A phenylalanine on a strand of the target, a DUF2493 domain-containing protein, touches all three binding loops of the starting nanobody. Around it lie a tryptophan, several isoleucines and a helix bearing two lysines.

Target sequence: MKLIIAGSRNFTDYQKLKTECSQFLQGHKNIEIVSGGHYKGADRLGIQYAKEKGFNLIKFPAEWNKFGKAAGPKRNKEMARYADALIVFWDGKSKGTKSMINLAKKEGLKIKIIFYINQS

Starting nanobody: EVQLVESGGGLVQPGGSLRLSCAASGRTSGLYIRAWYRQAPGKGRELVAGIIGVDLTEYADSVKGRFTISRDNAKNTLYLQMNSLRPEDTAVYYCAAGHNSYLELFEFRESYFKYWGQGTLVTVSS

A model of the two together, with the target as the first chain:
């Protein structure tokens, strides 16, 4: 099972991420965590989760110097083509997260969206 | 608790337009999933359009290109702009909302929605 863990950059609830990802992966074998590699938010917490559980981890960094503004979308499309599923932690607003969801839907991935409320 | 009140229904000729509104009151934070359903006489209730978060939308095939769902979070109001109306659009239109913490497979199942309005009648006839 190749699982993308993605979401908004302001997501900080590791326990929620751990609970939801472990439930989603229940009964699956040969687990690989797929990440965009961003240093904060759901990407960072997903990397932490993979390390804590001892799962394989693959990162798809955006190649900004080669593709400019298209680097993020191109990387997300590569992840969607590589993986089997997406779990995403979304504040309901982030456009980058919306784009990842749409790409995963287009590639036929199994998708779970976890909503959260920003404390303000 | 959340209360939903629809408005904007009425009688309109084929080809006409209506805009439905659904005002939400009460505990409205965290209503990530909103939808419009409709029920024609003698038929089951069916999804018309759904919105996830601010602007991630889905539409029934029968209304694509004619109807637009949107929301104004500052006013806690959901809208359905209905253009190019046809007699088969005649139904009671319901708005729906839920505090669902997740969504799978982009299925707007009725079980995702805890809160429902009382409905507003739209009649399309000459």
């Amino acid at each position: 099972m190749k699982l993308i863990i993605a979401g908004s950059r302001n997501f900080t609830d590791y326990q929620k991420l751990k609970t939801e990802c472990s439930q989603f992966l229940q009964g699956h074998k040969n687990i690989e965590i797929v990440s965009g590699g961003h240093y904060k938010g759901a990407d960072r917490l997903g990397i932490q989760y993979a390390k804590e559980k001892g799962f394989n981890l693959i990162k798809f960094p955006a190649e900004w110097n080669k593709f400019g503004k298209a680097a993020g979308p191109k990387r997300n499309k590569e992840m969607a083509r590589y993986a089997d599923a997406l779990i995403v932690f979304w504040d309901g607003k982030s456009k980058g997260t919306k784009s990842m969801i749409n790409l995963a839907k287009k590639e036929g991935l199994k998708i779970k969206i976890i909503f959260y409320i920003n404390q303000s | 608790e959340v209360q939903l009140v629809e408005s904007g229904g009425g009688l309109v000729q084929p080809g006409g337009s209506l805009r439905l509104s659904c005002a939400a009151s009460g505990r409205t934070s965290g209503l990530y999933i909103r939808a419009w359903y409709r029920q024609a006489p003698g038929k089951g209730r069916e999804l018309v359009a759904g919105i996830i978060g601010v602007d991630l939308t889905e539409y029934a095939d029968s209304v694509k290109g004619r109807f637009t769902i949107s929301r104004d979070n500052a006013k806690n109001t959901l809208y359905l702009q209905m253009n190019s109306l046809r007699p088969e659009d005649t139904a009671v239109y319901y708005c729906a909302a839920g505090h669902n913490s997740y969504l799978e497979l982009f299925e707007f199942r009725e079980s995702y929605f805890k809160y429902w309005g009382q409905g507003t009648l739209v009649t399309v006839s000459s």

The structures and binding effects here are computed rather than measured, so they may be mistaken. Numbering runs sequentially along each chain and follows no antibody scheme.

## Arginine at position 100

Does N100R leave the target more firmly bound in the prediction than the starting design does? No, about as firmly. The binder's Asn100, in CDR3, only grazes the target's Phe115, and arginine does the same. The added charge finds no partner, and the starting design stays.

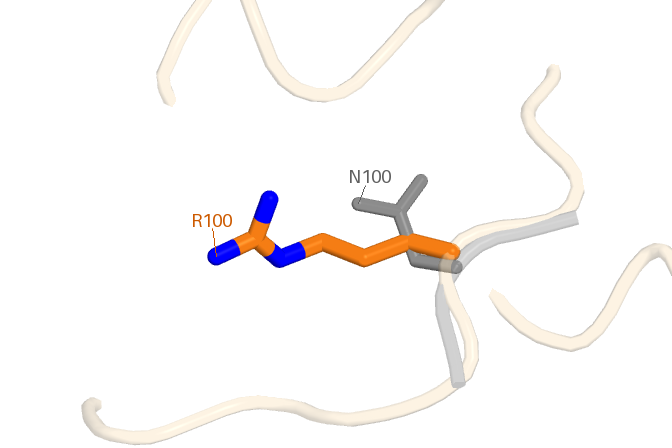
N100R, with the old side chain gray and the new one orange; target residues, blue in other close-ups, are too distant to be drawn. Here and below, any dashes link polar atoms that lie close in one sampled model; the discussion ignores those that don't recur across predictions.

## Replacing two tyrosines

Is Y32L+Y102I predicted to weaken or strengthen the grip? To weaken it. In CDR1, Tyr32 lies against the target's Phe115 and Ile117 and hydrogen-bonds to the backbone of Tyr116 and Ile117. In CDR3, Tyr102 rests on the target's Lys112 and Ile114. The variant cannot be placed reliably. Lost aromatic surface may be the cause, but neither substitution can be singled out.

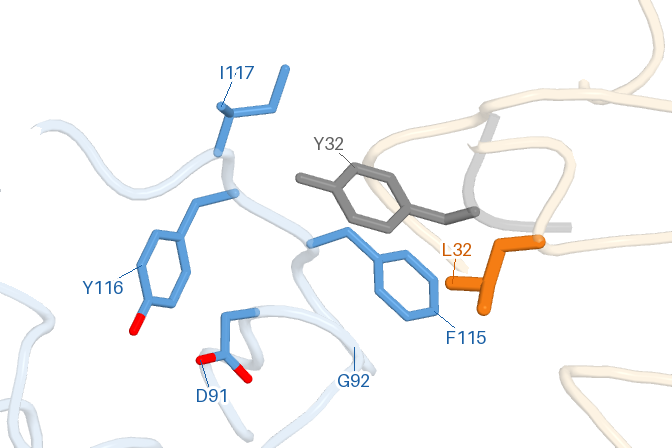
Y32L beside the target's Phe115, Tyr116 and Ile117.

## Positions 102 and 106

True or false: Y102M+F106W makes a weaker predicted binder. True. The binder's Phe106 sits between the target's helix (Ile101, Lys105) and strand (Ile111, Ile113). Tryptophan may be too bulky there, or methionine may poorly replace the ring of Tyr102. With no dependable model of the complex, both remain guesses.

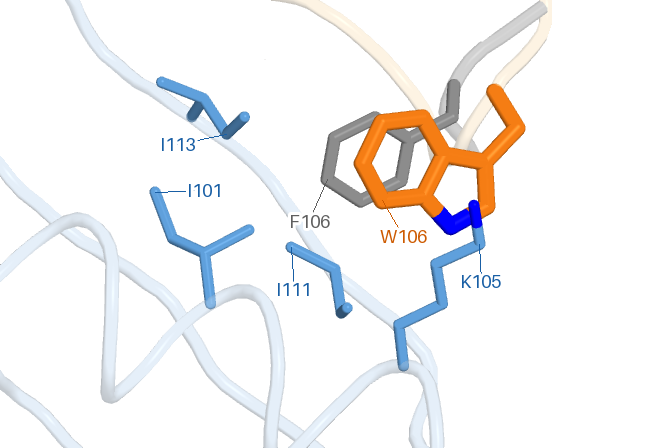
F106W among the target's Ile101, Lys105, Ile111 and Ile113.

## Positions 58 and 103

Does E58W+L103I give a firmer modelled hold than the best design so far? No, much the same, and it is not kept. In CDR2, Glu58 gives up its salt bridge to the target's Lys105, and tryptophan finds no lasting contact. Ile103 retains leucine's backbone hydrogen bond to the target's Ile113 and its contact with Phe115, while adding packing against Ile113.

Elsewhere, the binder's Leu105 gains packing against the target's Ile111, but three binder-to-target contacts go: Tyr32 to Ile117, Phe106 to Ile101, and the salt bridge from Glu104 to Lys112. Gains and losses may cancel.

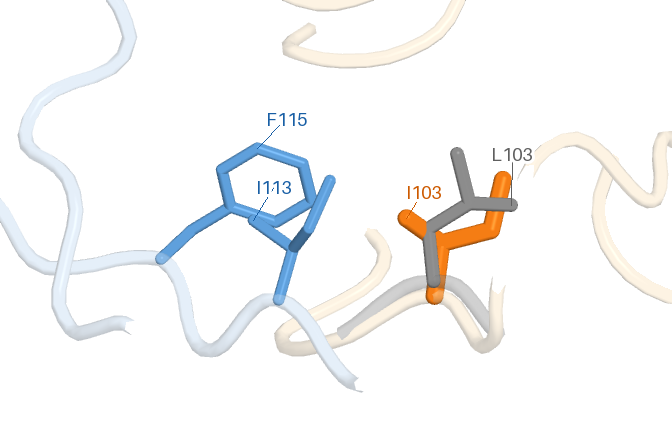
L103I beside the target's Ile113 and Phe115.

## Glutamine at position 53

Does G53Q loosen or tighten the predicted grip? It loosens it. Gly53, in CDR2, just brushes the target's Trp90 and Gly92, and with glutamine no convincing bound arrangement emerges. Glycine has no side chain and allows unusual backbone angles, either of which may help this loop fit.

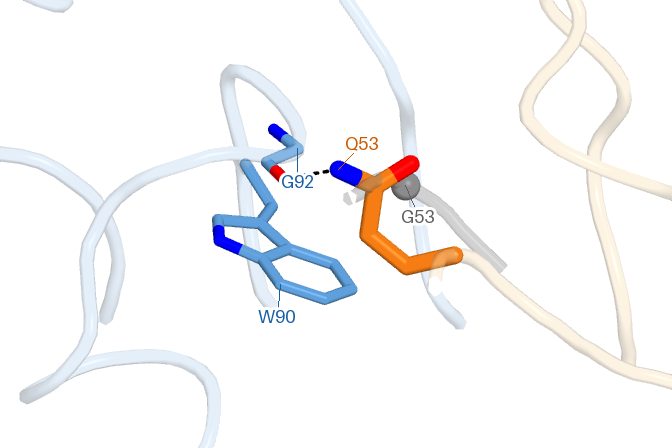
G53Q near the target's Trp90 and Gly92.

## Positions 53 and 101

Is it true that G53Q+S101R weakens computed binding? It is. Ser101, in CDR3, normally makes a backbone-to-backbone hydrogen bond with the target's Phe115, but this variant's contacts are uncertain. Since G53Q is unfavorable alone, we learn only that arginine fails to rescue it.

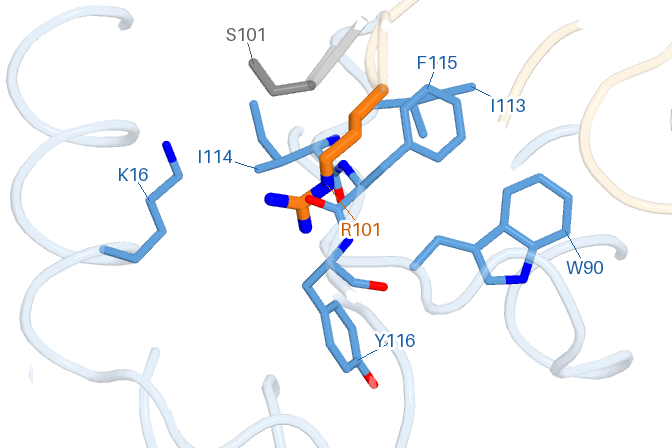
S101R, laid onto the earlier design's pose, with target residues including Ile114, Phe115 and Tyr116.

## Glutamine at position 55

Should we expect D55Q to hold the target more firmly? No, less firmly, according to the prediction. Asp55, in CDR2, lies against the target's Lys98 and forms a salt bridge with it. Neutral glutamine cannot supply that charge pairing, a plausible explanation even though the variant's placement is unresolved.

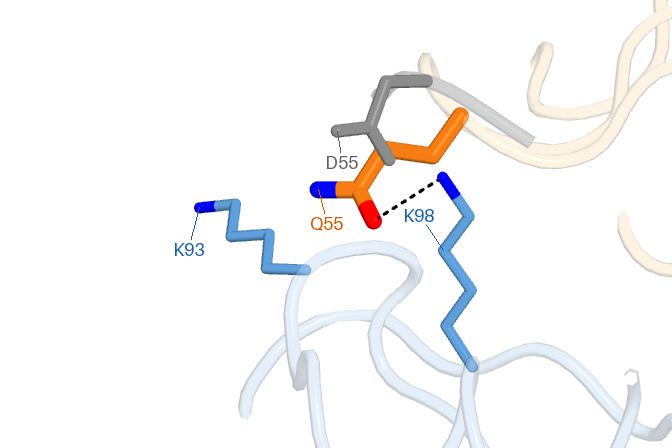
D55Q with the target's Lys93 and Lys98.

## Asparagine at position 105

Does L105N weaken or strengthen the modelled grip? It strengthens it. Leu105, in CDR3, hydrogen-bonds backbone to backbone with the target's Ile111. Asparagine keeps that bond and adds one from its side chain to the same residue's backbone. A short amide seems well suited to the polar edge of this strand. L105N is carried forward.

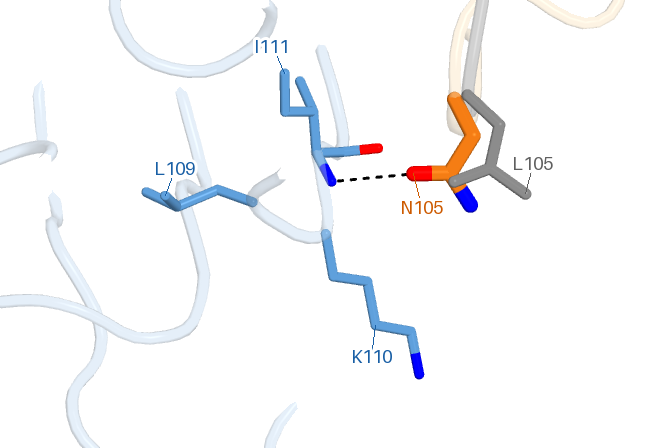
L105N alongside the target's Leu109, Lys110 and Ile111.

## Positions 55 and 106

True or false: D55Q+F106M lowers predicted affinity. True, and by a lot. Gln55 still touches the target's Lys98, but without the salt bridge. Met106 keeps phenylalanine's contacts with the target's Ile101 and Lys105 but loses Ile111. Both the missing charge and the reduced packing could contribute.

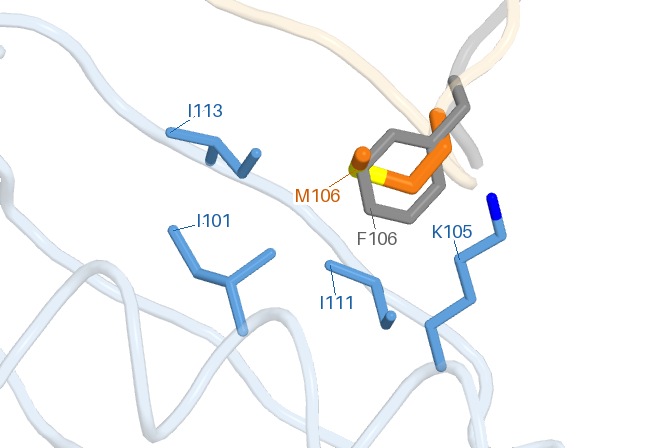
F106M with the target's Ile101, Lys105, Ile111 and Ile113.

## Serine at position 106

Does F106S improve on the predicted hold of the best design so far? No, it falls far short. The binder's Phe106 presses against the target's Ile101, Lys105 and Ile111, whereas the serine variant has no reliable bound position. A small polar side chain presumably cannot cover this largely greasy patch.

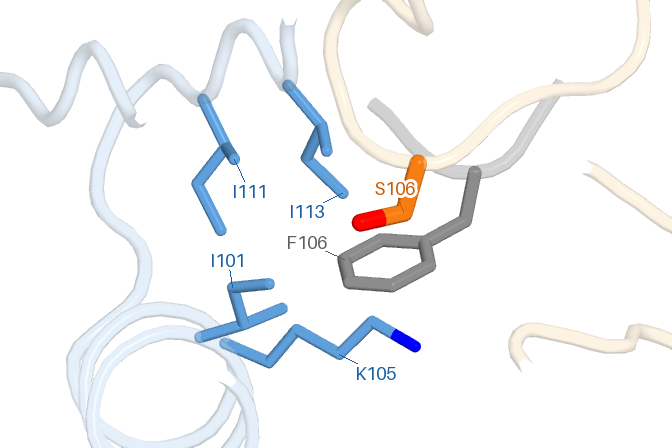
F106S facing the target's Ile101, Lys105, Ile111 and Ile113.

## Positions 32 and 54

Which way does Y32F+V54Y move the computed grip? It strengthens it. Phe32 loses tyrosine's hydrogen bonds to the target backbone, but now packs against Tyr116 as well as Phe115 and Ile117. Tyr54, like valine, bonds through its backbone to the target's Gly92 and touches Lys93. The binder's Ile52 loses contact with the target's Trp90.

Better ring packing might explain the gain, but neither substitution is tested alone. Both join L105N in the best design so far.

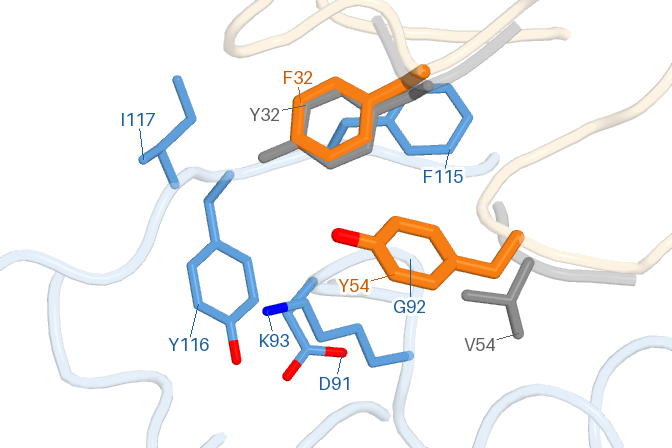
Y32F+V54Y with the target's Gly92, Lys93, Phe115, Tyr116 and Ile117.

## Isoleucine at position 56

Is it true that L56I makes a weaker binder in the model? Yes. Leu56, in CDR2, rests against the target's Trp90, and isoleucine keeps that contact while also reaching Lys98 and Ile101. The contacts do not explain the decline: touching more residues need not mean fitting better.

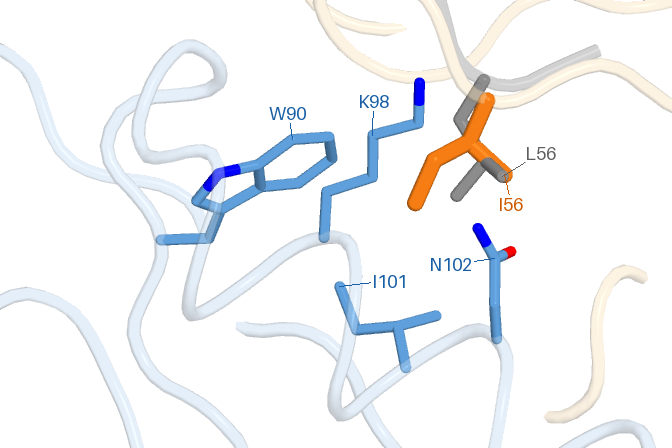
L56I among the target's Trp90, Lys98, Ile101 and Asn102.

## Asparagine at position 32

Is the target predicted to be more firmly bound with F32N? No, less firmly. The binder's Phe32 spans the target's Phe115, Tyr116 and Ile117, while asparagine reaches only Phe115. It appears too small and polar for this surface.

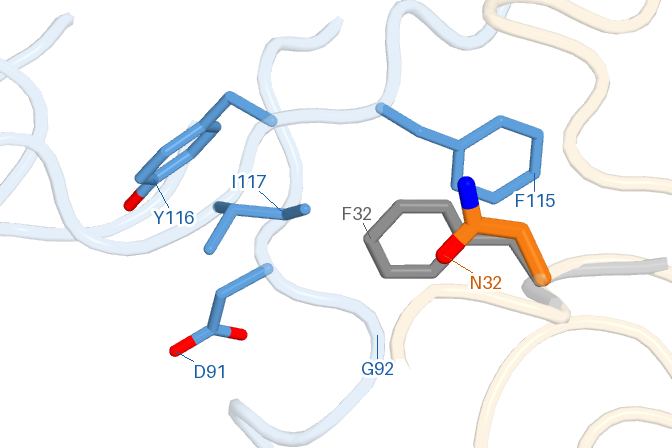
F32N beside the target's Phe115, Tyr116 and Ile117.

## Tryptophan at position 102

Does Y102W weaken or strengthen the expected grip? Neither, it is essentially unchanged. Both rings lie against the target's Lys112 and Ile114, so the larger one apparently adds little useful surface. The binder keeps Tyr102.

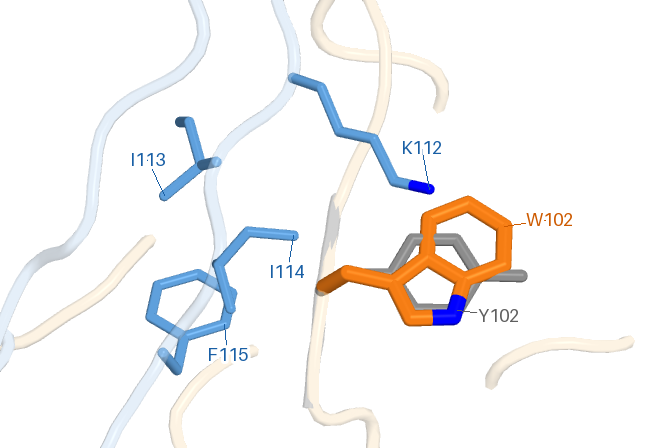
Y102W with the target's Lys112, Ile113, Ile114 and Phe115.

## Histidine at position 32

True or false: F32H weakens modelled binding. True. Like asparagine, histidine holds on to the target's Phe115 but loses Tyr116 and Ile117. Aromatic character alone seems insufficient when the ring is smaller and more polar.

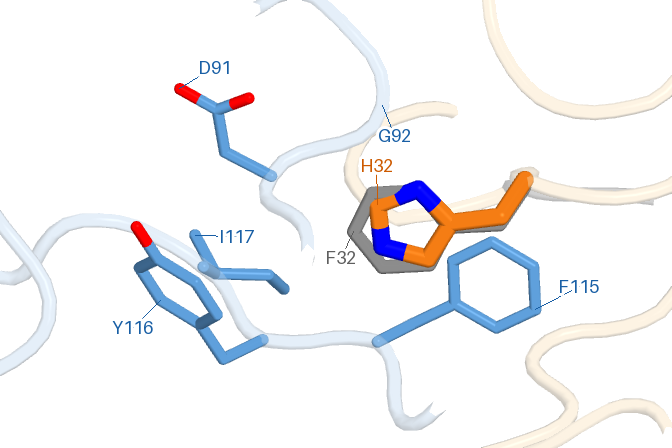
F32H near the target's Phe115, Tyr116 and Ile117.

## Leucine at position 53

Does G53L secure the target more firmly in the prediction? No, less firmly. Where glycine skims the surface, leucine presses against the target's Trp90, Asp91, Gly92 and Phe115. However, the neighboring Tyr54 loses its backbone hydrogen bond to the target's Gly92. Together with G53Q, this suggests that a sizable side chain here pushes CDR2 out of place.

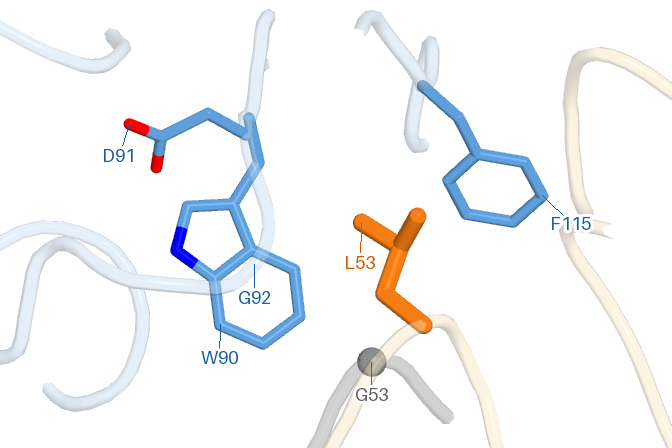
G53L with the target's Trp90, Asp91, Gly92 and Phe115.

## Tryptophan at position 32

Does F32W loosen or tighten the computed hold? Neither, it barely shifts. Tryptophan preserves the contacts with the target's Phe115, Tyr116 and Ile117 and extends to Asp91 and Gly92. Meanwhile the binder's Leu103 loses its packing against Phe115, which may offset the extra reach. Phe32 stays.

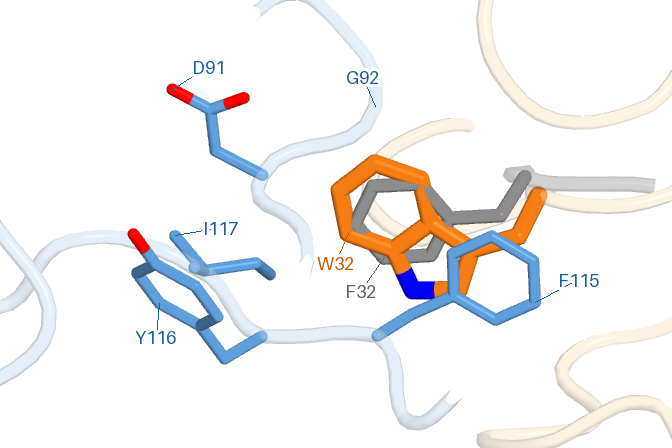
F32W with the target's Asp91, Gly92, Phe115, Tyr116 and Ile117.

## Valine at position 33

Is it true that I33V makes a weaker predicted binder? No, it is predicted to make a stronger one. Ile33, in CDR1, touches the target's Phe115, and so does valine, which is one carbon smaller. The contacts leave the gain unexplained, though a trimmer side chain might sit more easily beside the ring. I33V is kept.

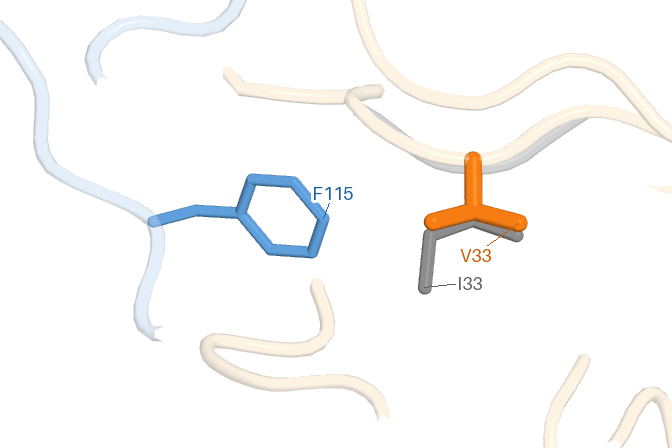
I33V beside the target's Phe115.

## What this target wants

The best design overall carries Y32F+I33V+V54Y+L105N. It is predicted to bind far better than the starting nanobody, and its interface is modelled with confidence.

Final sequence: EVQLVESGGGLVQPGGSLRLSCAASGRTSGLFVRAWYRQAPGKGRELVAGIIGYDLTEYADSVKGRFTISRDNAKNTLYLQMNSLRPEDTAVYYCAAGHNSYLENFEFRESYFKYWGQGTLVTVSS

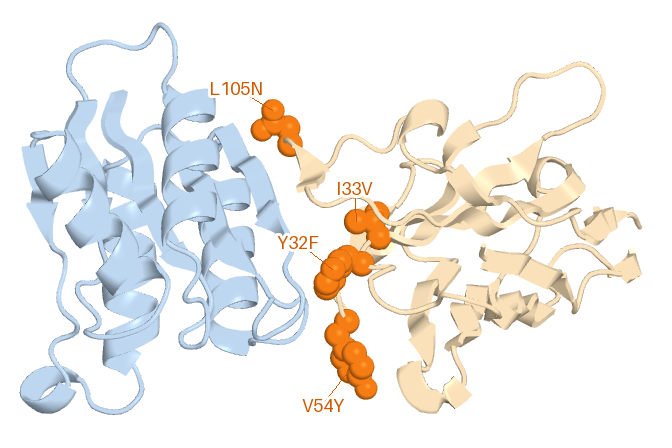
The whole final complex, with the target pale blue, the binder pale orange and the side chains that differ from the start as orange spheres.

The predictions favor a CDR3 that runs along the target's strand, with binder residues 101, 103 and 105 bonding backbone to backbone with Phe115, Ile113 and Ile111. Asparagine at 105 adds a side-chain bond to that pairing. Tyrosine or tryptophan at 102 covers the target's Lys112 and Ile114, and phenylalanine is the favored residue among those tried at 106, against the helix.

Around the target's Phe115, they favor hydrophobic side chains: a large ring such as phenylalanine or tryptophan at binder position 32 and valine at 33, alongside Ile52 and Leu103. In CDR2, the preferred pattern is glycine at 53, an intact backbone bond from 54 (tyrosine in the final design), aspartate at 55 opposite the target's Lys98, and leucine at 56. The binder's Glu58 and Glu104 also pair with target lysines, although one variant loses both bridges amid other changes with little predicted effect.

The predictions argue against small or strongly polar replacements at 32, serine at 106, bulk at 53, isoleucine at 56, and removing the negative charge at 55.